# A helical minibinder against an MgtC-like domain

The starting design is an 80-residue minibinder that lays its second and third helices against an MgtC-like C-terminal domain-containing protein from an unclassified Streptomyces.

Target sequence: MKLRLRRRTRRTTAVVRPVPTHCALQAVCDRRVEKEVRALCFLAFAHTGTRLHSLHTVEPNGSVHVLLRLTLTPDSPAAAALERLVVQLTREPRVRELRWHLHTDRTPPTTP

Starting binder sequence: GPGEVDEDEVRRRLEARIRRALLSERVQRSMRRAAREVIEQLRAASPSEKQRLARELTRGFPDAVDYLAERERRRRAAAQ

This is the structural model for those sequences.
Amino acid sequence: MKLRLRRRTRRTTAVVRPVPTHCALQAVCDRRVEKEVRALCFLAFAHTGTRLHSLHTVEPNGSVHVLLRLTLTPDSPAAAALERLVVQLTREPRVRELRWHLHTDRTPPTTP
Amino acid sequence: GPGEVDEDEVRRRLEARIRRALLSERVQRSMRRAAREVIEQLRAASPSEKQRLARELTRGFPDAVDYLAERERRRRAAAQ
Repeated sequence: MKLRLRRRTRRTTAVVRPVPTHCALQAVCDRRVEKEVRALCFLAFAHTGTRLHSLHTVEPNGSVHVLLRLTLTPDSPAAAALERLVVQLTREPRVRELRWHLHTDRTPPTTP
Repeated sequence: GPGEVDEDEVRRRLEARIRRALLSERVQRSMRRAAREVIEQLRAASPSEKQRLARELTRGFPDAVDYLAERERRRRAAAQ
């Protein structure tokens, strides 16, 4: 009666916090579709739980550039929405150029 | 002071825009929810960001309403 079976399983709880990803998207388009492009960018992320950091238009040299910036998490509804938006804008014939960049903030803190 | 954002006035303008558009009930509910999300974002924004965000989001939102209304018009015309 003195033998006690000791079973202790040490569980390492790996709570992985999703690392934020910064997205910048730029669509170069005709002025005639500027309003539609801006609308599509706005609608793509409605109800995804992601907030737009900026959505505005600039006109360098008379060319219309619609600029979108947001923060999303990988494998989220917002990430899927970004993929659908890119496909949609690529199919728009009056969008002459589409660029997007994703930057993940994984740099550890450093002292200056 | 100049350039202060009145979130209640912004909300009323967005809701009025939704009412004037010929949108289905489901789309109207969706856009009302989107309007609430915009207002929540403006209320949470720092004072230095609030004016810029208000300007940008209140431009994107009506464009979205107009896009959806045009799509609805085309859908109704094709059904007739």

Binder helix 2 runs past the target's loop residue H47 toward a strand spanning R51 to H56. Helix 3 touches that strand and continues along a target helix, where the nonpolar F42 and L43 lie beside the basic K35 and R38.

All structures and outcomes here are computed, with a model's rating of the interface standing in for measured binding. Each candidate carries one or more swaps and is compared with the template, the best design up to that point.

## The periphery

The first candidate combines L22->N, in a binder loop, with K50->R, in helix 3. Neither original residue has a lasting contact with the target. Predicted binding is stronger, and both swaps enter the template. The new side chains also stay clear of the target, although binder L57 now rests against target F42. An indirect effect on how the helices sit is possible, but the contacts do not show which swap matters.

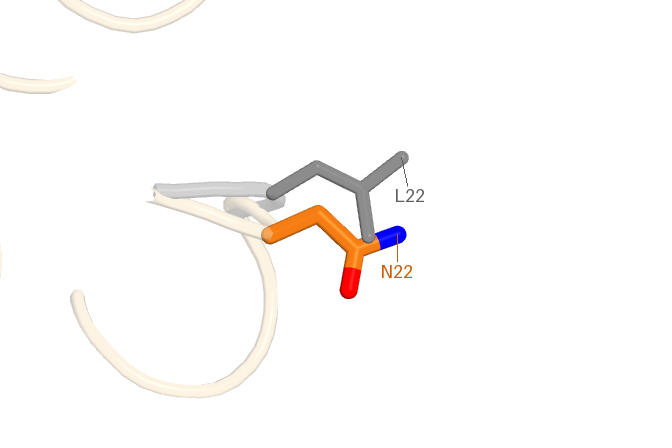
L22->N, with no target residue near enough to draw; close-ups show the old side chain in gray, the new one in orange and target residues in blue. The close-ups each come from a single predicted structure, whose polar contacts are dashed; the text follows the consensus of the predictions, so the two can differ.

## The strand at S54, L55 and H56

Binder E56 lies across target S54, L55 and H56 and hydrogen-bonds to the backbone of L55. With E56->S, the candidate ranks lower. Serine keeps a bond to that backbone but no longer reaches H56, and new contacts elsewhere, including a salt bridge from binder E49 to target R51, do not compensate. The backbone bond alone seems insufficient, so glutamate's length or charge probably matters too.

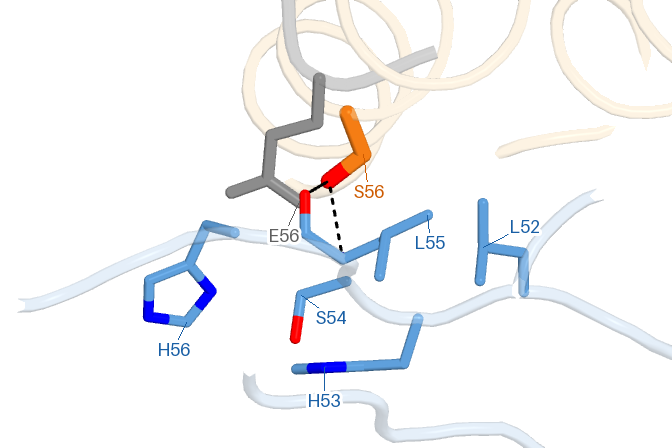
E56->S beside target L52, H53, S54, L55 and H56.

The next candidate pairs E56->Q, at the same strand contact, with A69->V, at a helix 3 position that has no regular partner on the target. Predicted binding is far weaker, and the model cannot place the binder with confidence. Glutamine has nearly the shape of glutamate without its charge, which makes the lost charge a suspect, though the valine could also be responsible.

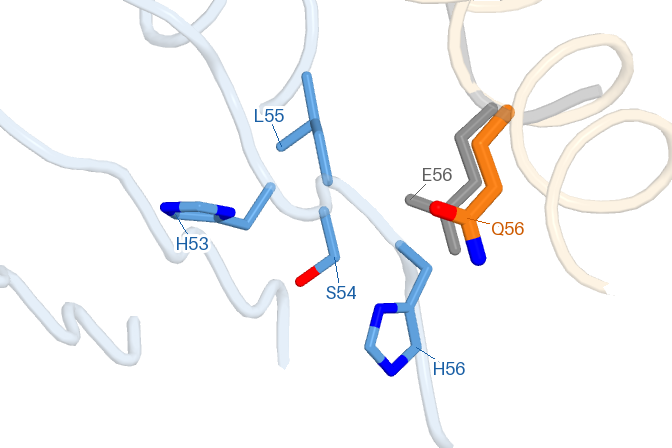
E56->Q beside target H53, S54, L55 and H56.

E56->M, made alone, replaces the carboxylate on the strand with a flexible nonpolar chain. The modelled interface deteriorates sharply, leaving no reliable pose. Since methionine is of comparable length, reach alone is evidently not enough. A likely reason is that an exposed strand backbone needs a polar partner, which methionine supplies poorly.

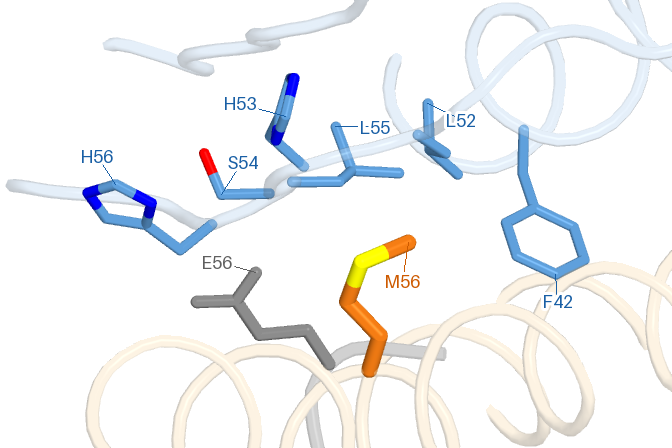
E56->M among target F42, L52, H53, S54, L55 and H56.

## The H47 loop and the target helix

E37->M and D63->R together replace two binder acids. E37 hydrogen-bonds to the side chain and backbone of target H47, while D63 lies against target K35 and A39 and forms a salt bridge with R38. This candidate is far inferior by the score, and its placement is uncertain. Arginine would bring a positive charge up to K35 and R38, and methionine would give up the bonds to H47. This pairing cannot separate the two costs.

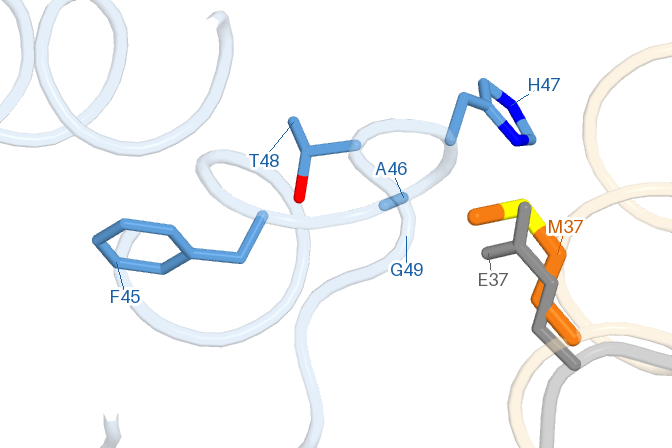
E37->M near target F45, A46, H47, T48 and G49, with the variant laid onto the earlier design's pose.

Binder G60, in helix 3, only grazes target R38 and F42. The predicted effect of G60->A is positive, and alanine joins the template. Its methyl group fits against target R38, F42 and L55, where helix and strand meet. Binder E37 also settles against H47, while binder D66 loses its salt bridge to K35. The gain probably comes from filling a small gap, perhaps helped by alanine's greater preference for a helix.

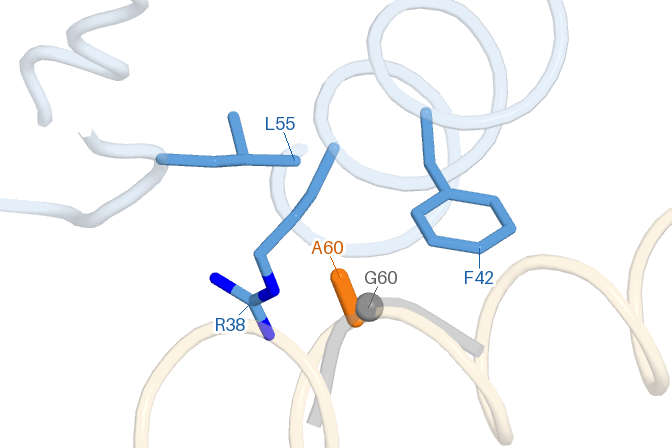
G60->A with target R38, F42 and L55.

The following candidate carries A44->L and A64->S. Binder A44 just brushes target R51, and A64 sits on target F42 and L43. Predicted binding is essentially unchanged, so neither swap is kept. Leucine reaches R51, and serine retains alanine's partners while adding A39, but binder R59 and D63 lose their packing against R38 and A39, respectively. These gains and losses may offset each other.

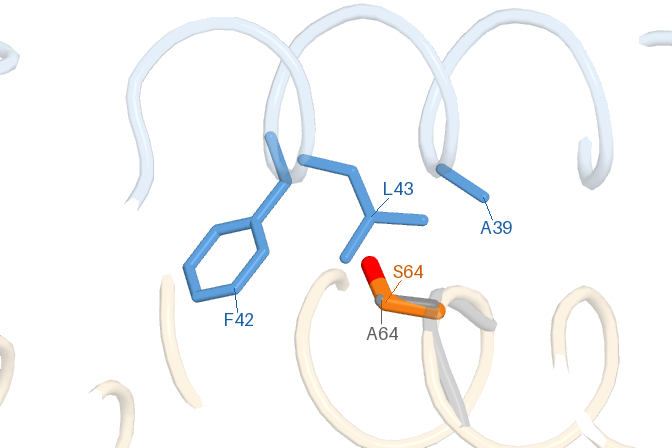
A64->S against target A39, F42 and L43.

E56->R reverses the charge at the contact with target S54, L55 and H56, and the accompanying D63->E lengthens the acid that pairs with target R38. The candidate ranks much lower. E63 preserves the salt bridge, but R56 touches only H56 and makes no bond to the L55 backbone. Binder R52 also loses its bond to the backbone of target H53, and binder R59 and A60 slip off R38. Disruption at the strand is the likelier cause, although neither swap is tested alone.

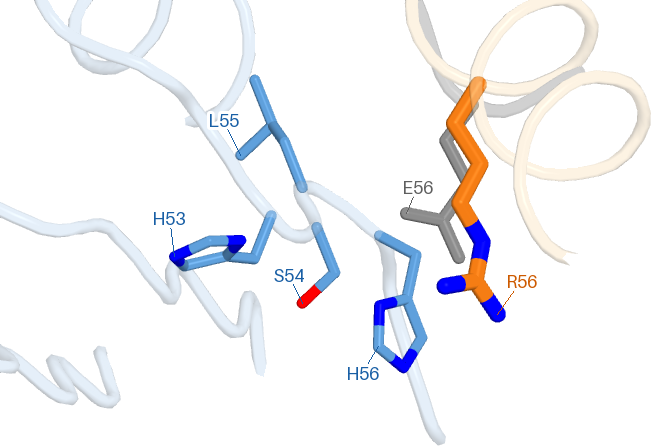
E56->R beside target H53, S54, L55 and H56.

## From the R51 strand to F42

Binder Q41 hydrogen-bonds to the backbone of target L52, and A44 sits at the fringe of target R51. With Q41->R and A44->S, the ranking is about level, and the template stands. R41 keeps the backbone bond and lies along R51, while S44 hydrogen-bonds to R51. Repulsion between the two nearby arginines may cancel the benefit of the added contacts.

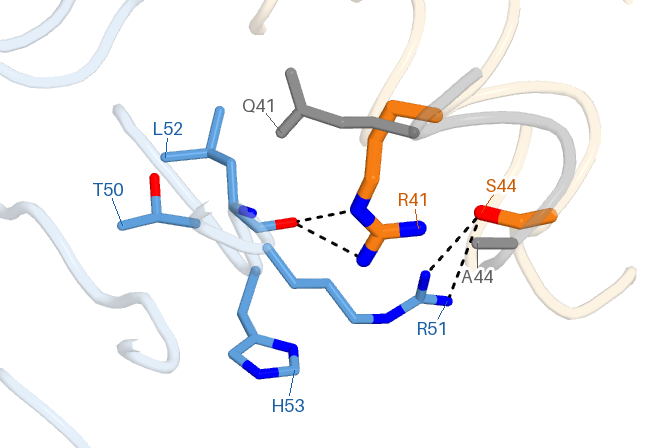
Q41->R and A44->S beside target T50, R51, L52 and H53.

R33->K exchanges one long basic side chain for another where the binder leans on target H47. The predicted effect is neutral, and arginine stays. Lysine makes the same contact, though binder E37 no longer packs against the histidine. The contact at position 33 apparently does not require arginine's guanidinium group.

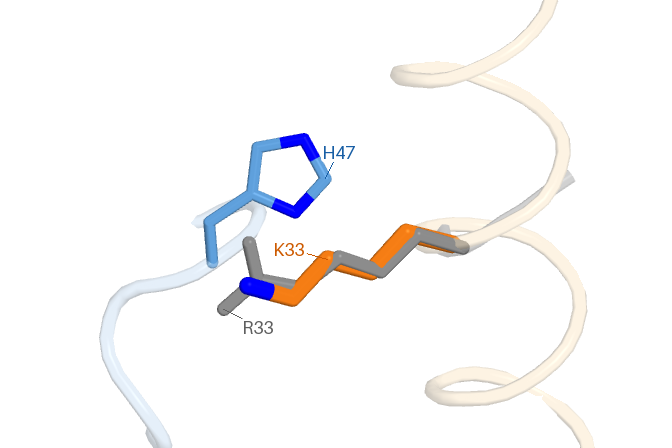
R33->K next to target H47.

S30->I removes a binder hydroxyl at a position that hydrogen-bonds to target H47, and A60->K puts a long, charged chain where alanine meets target R38, F42 and L55. Predicted binding is much weaker, with no trustworthy arrangement of the complex. Lysine would plausibly crowd a space suited to a methyl group and repel R38. The branched isoleucine may also fit poorly against H47, so the loss cannot be assigned to either alone.

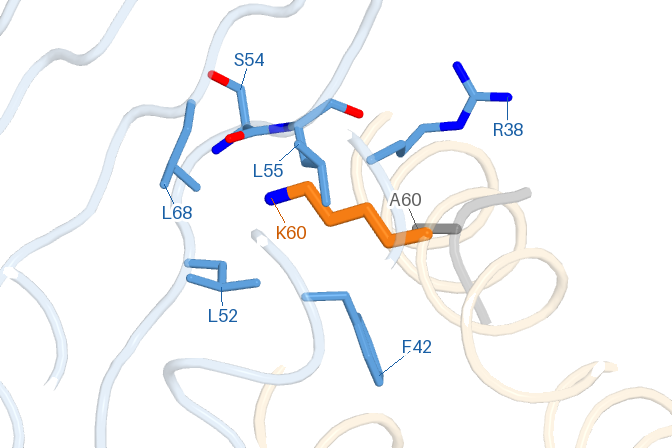
A60->K among target R38, F42, L52, S54, L55 and L68, with the variant laid onto the earlier design's pose.

Q41->M takes away the binder amide that bonds to the backbone of target L52. The candidate is comparable to the template by the score and is not adopted. Methionine instead lies against target R51 and L52. Nonpolar contact seems able to replace the hydrogen bond here, unlike the same substitution at binder position 56.

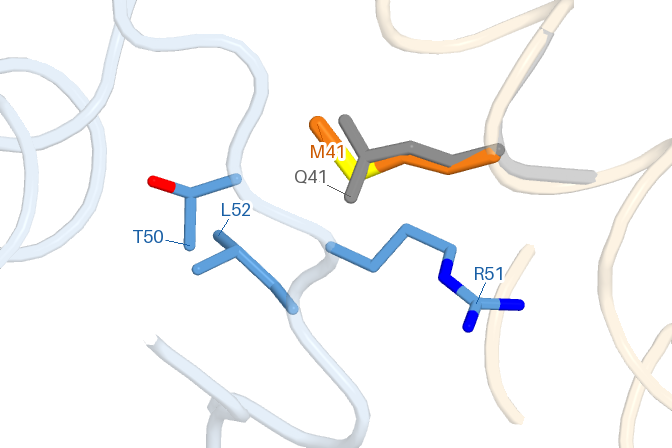
Q41->M beside target T50, R51 and L52.

Next come E37->N and E49->K. Binder E37 packs and hydrogen-bonds at target H47, whereas E49 only skims target H53. The modelled interface holds about steady, and both glutamates remain in the template. N37 bonds to the backbone of target A46 instead, K49 has no persistent contact, and binder A60 loses touch with L55. The particular bonds between E37 and H47 thus appear replaceable.

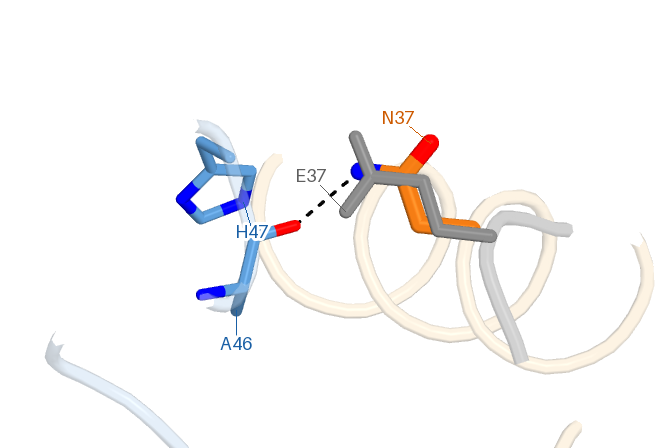
E37->N near target A46 and H47.

Q51->R changes a binder residue with no stable target contact, and A60->G removes the methyl group lying against target R38, F42 and L55. The predicted effect is strongly negative. The new binder arginine also stays off the target, G60 makes only a glancing contact with F42, and binder E37 stops packing on H47. Q51->R may contribute, but the result mirrors the isolated gain from G60->A and supports the value of that methyl group.

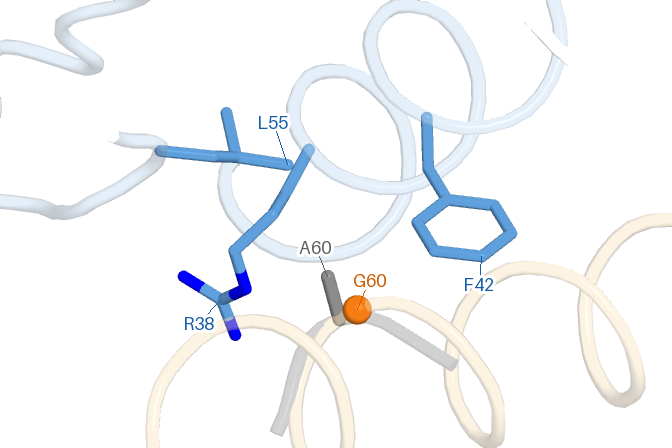
A60->G with target R38, F42 and L55.

## The strand backbone and the H47 loop

Q41->E and E56->R alter the binder residues that hydrogen-bond to the backbones of target L52 and L55, respectively. The candidate is greatly inferior by the score, and the model finds no dependable pose. The result agrees with the earlier losses on replacing E56. Glutamate at position 41 could add to the cost, since it cannot donate a hydrogen bond as glutamine does.

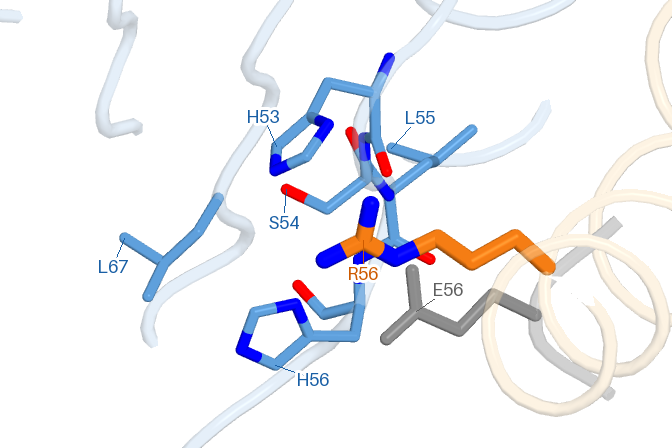
E56->R near target H53, S54, L55, H56 and L67, with the variant laid onto the earlier design's pose.

S30->G and E37->M replace the binder side chains that hydrogen-bond to target H47. Predicted binding stays much the same, and the template is retained. G30 hardly reaches H47, while M37 lies against target F42, A46 and L52, and binder A34 also meets F42. Nonpolar packing apparently makes up for the lost bonds. Because methionine is tolerated here, D63->R becomes the likelier cause of the earlier loss with E37->M, although the template and partner swap differ.

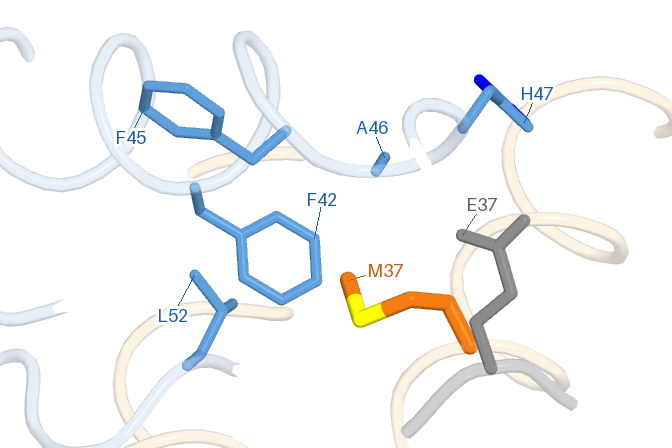
E37->M among target F42, F45, A46, H47 and L52.

## The whole interface

The best design overall carries L22->N, K50->R and G60->A. It ranks far higher than the starting design, and its predicted interface is confident.

Final binder sequence: GPGEVDEDEVRRRLEARIRRANLSERVQRSMRRAAREVIEQLRAASPSERQRLARELTRAFPDAVDYLAERERRRRAAAQ

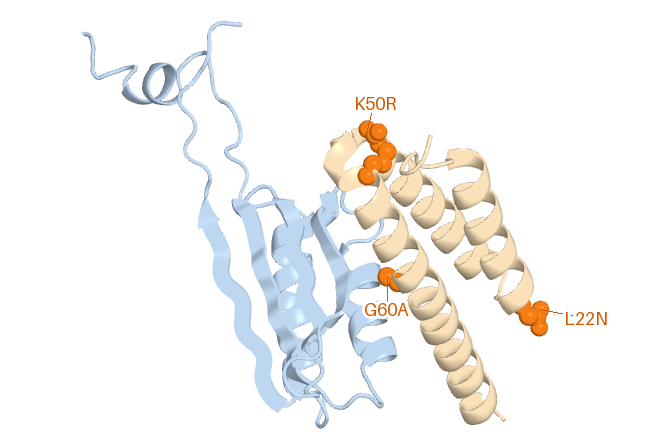
The whole final complex, with the target in pale blue, the binder in pale orange and the side chains that differ from the start as orange spheres.

The predictions favor a binder that covers the target's nonpolar helical face while holding the neighboring strand. Binder V38, L57, F61 and A64 surround target F42, and A64, Y67 and L68 cover L43. Of these, only A64 is varied, so their roles are read mainly from the modelled structure. At position 60, alanine is preferred to glycine in the gap between target R38, F42 and L55.

At the strand, the predictions favor glutamate at binder position 56, spanning target S54 to H56 and bonding to the L55 backbone. Every candidate that replaces it ranks lower. Aspartate at position 63 complements target K35 and R38. Positive side chains at 56, 60 and 63 are best avoided, although each appears only alongside another swap.

Binder positions 33, 37, 41 and 44, facing the H47 loop and R51, are more permissive. Several alternatives are tolerated there, but the contacts they add or exchange bring no clear gain in predicted binding.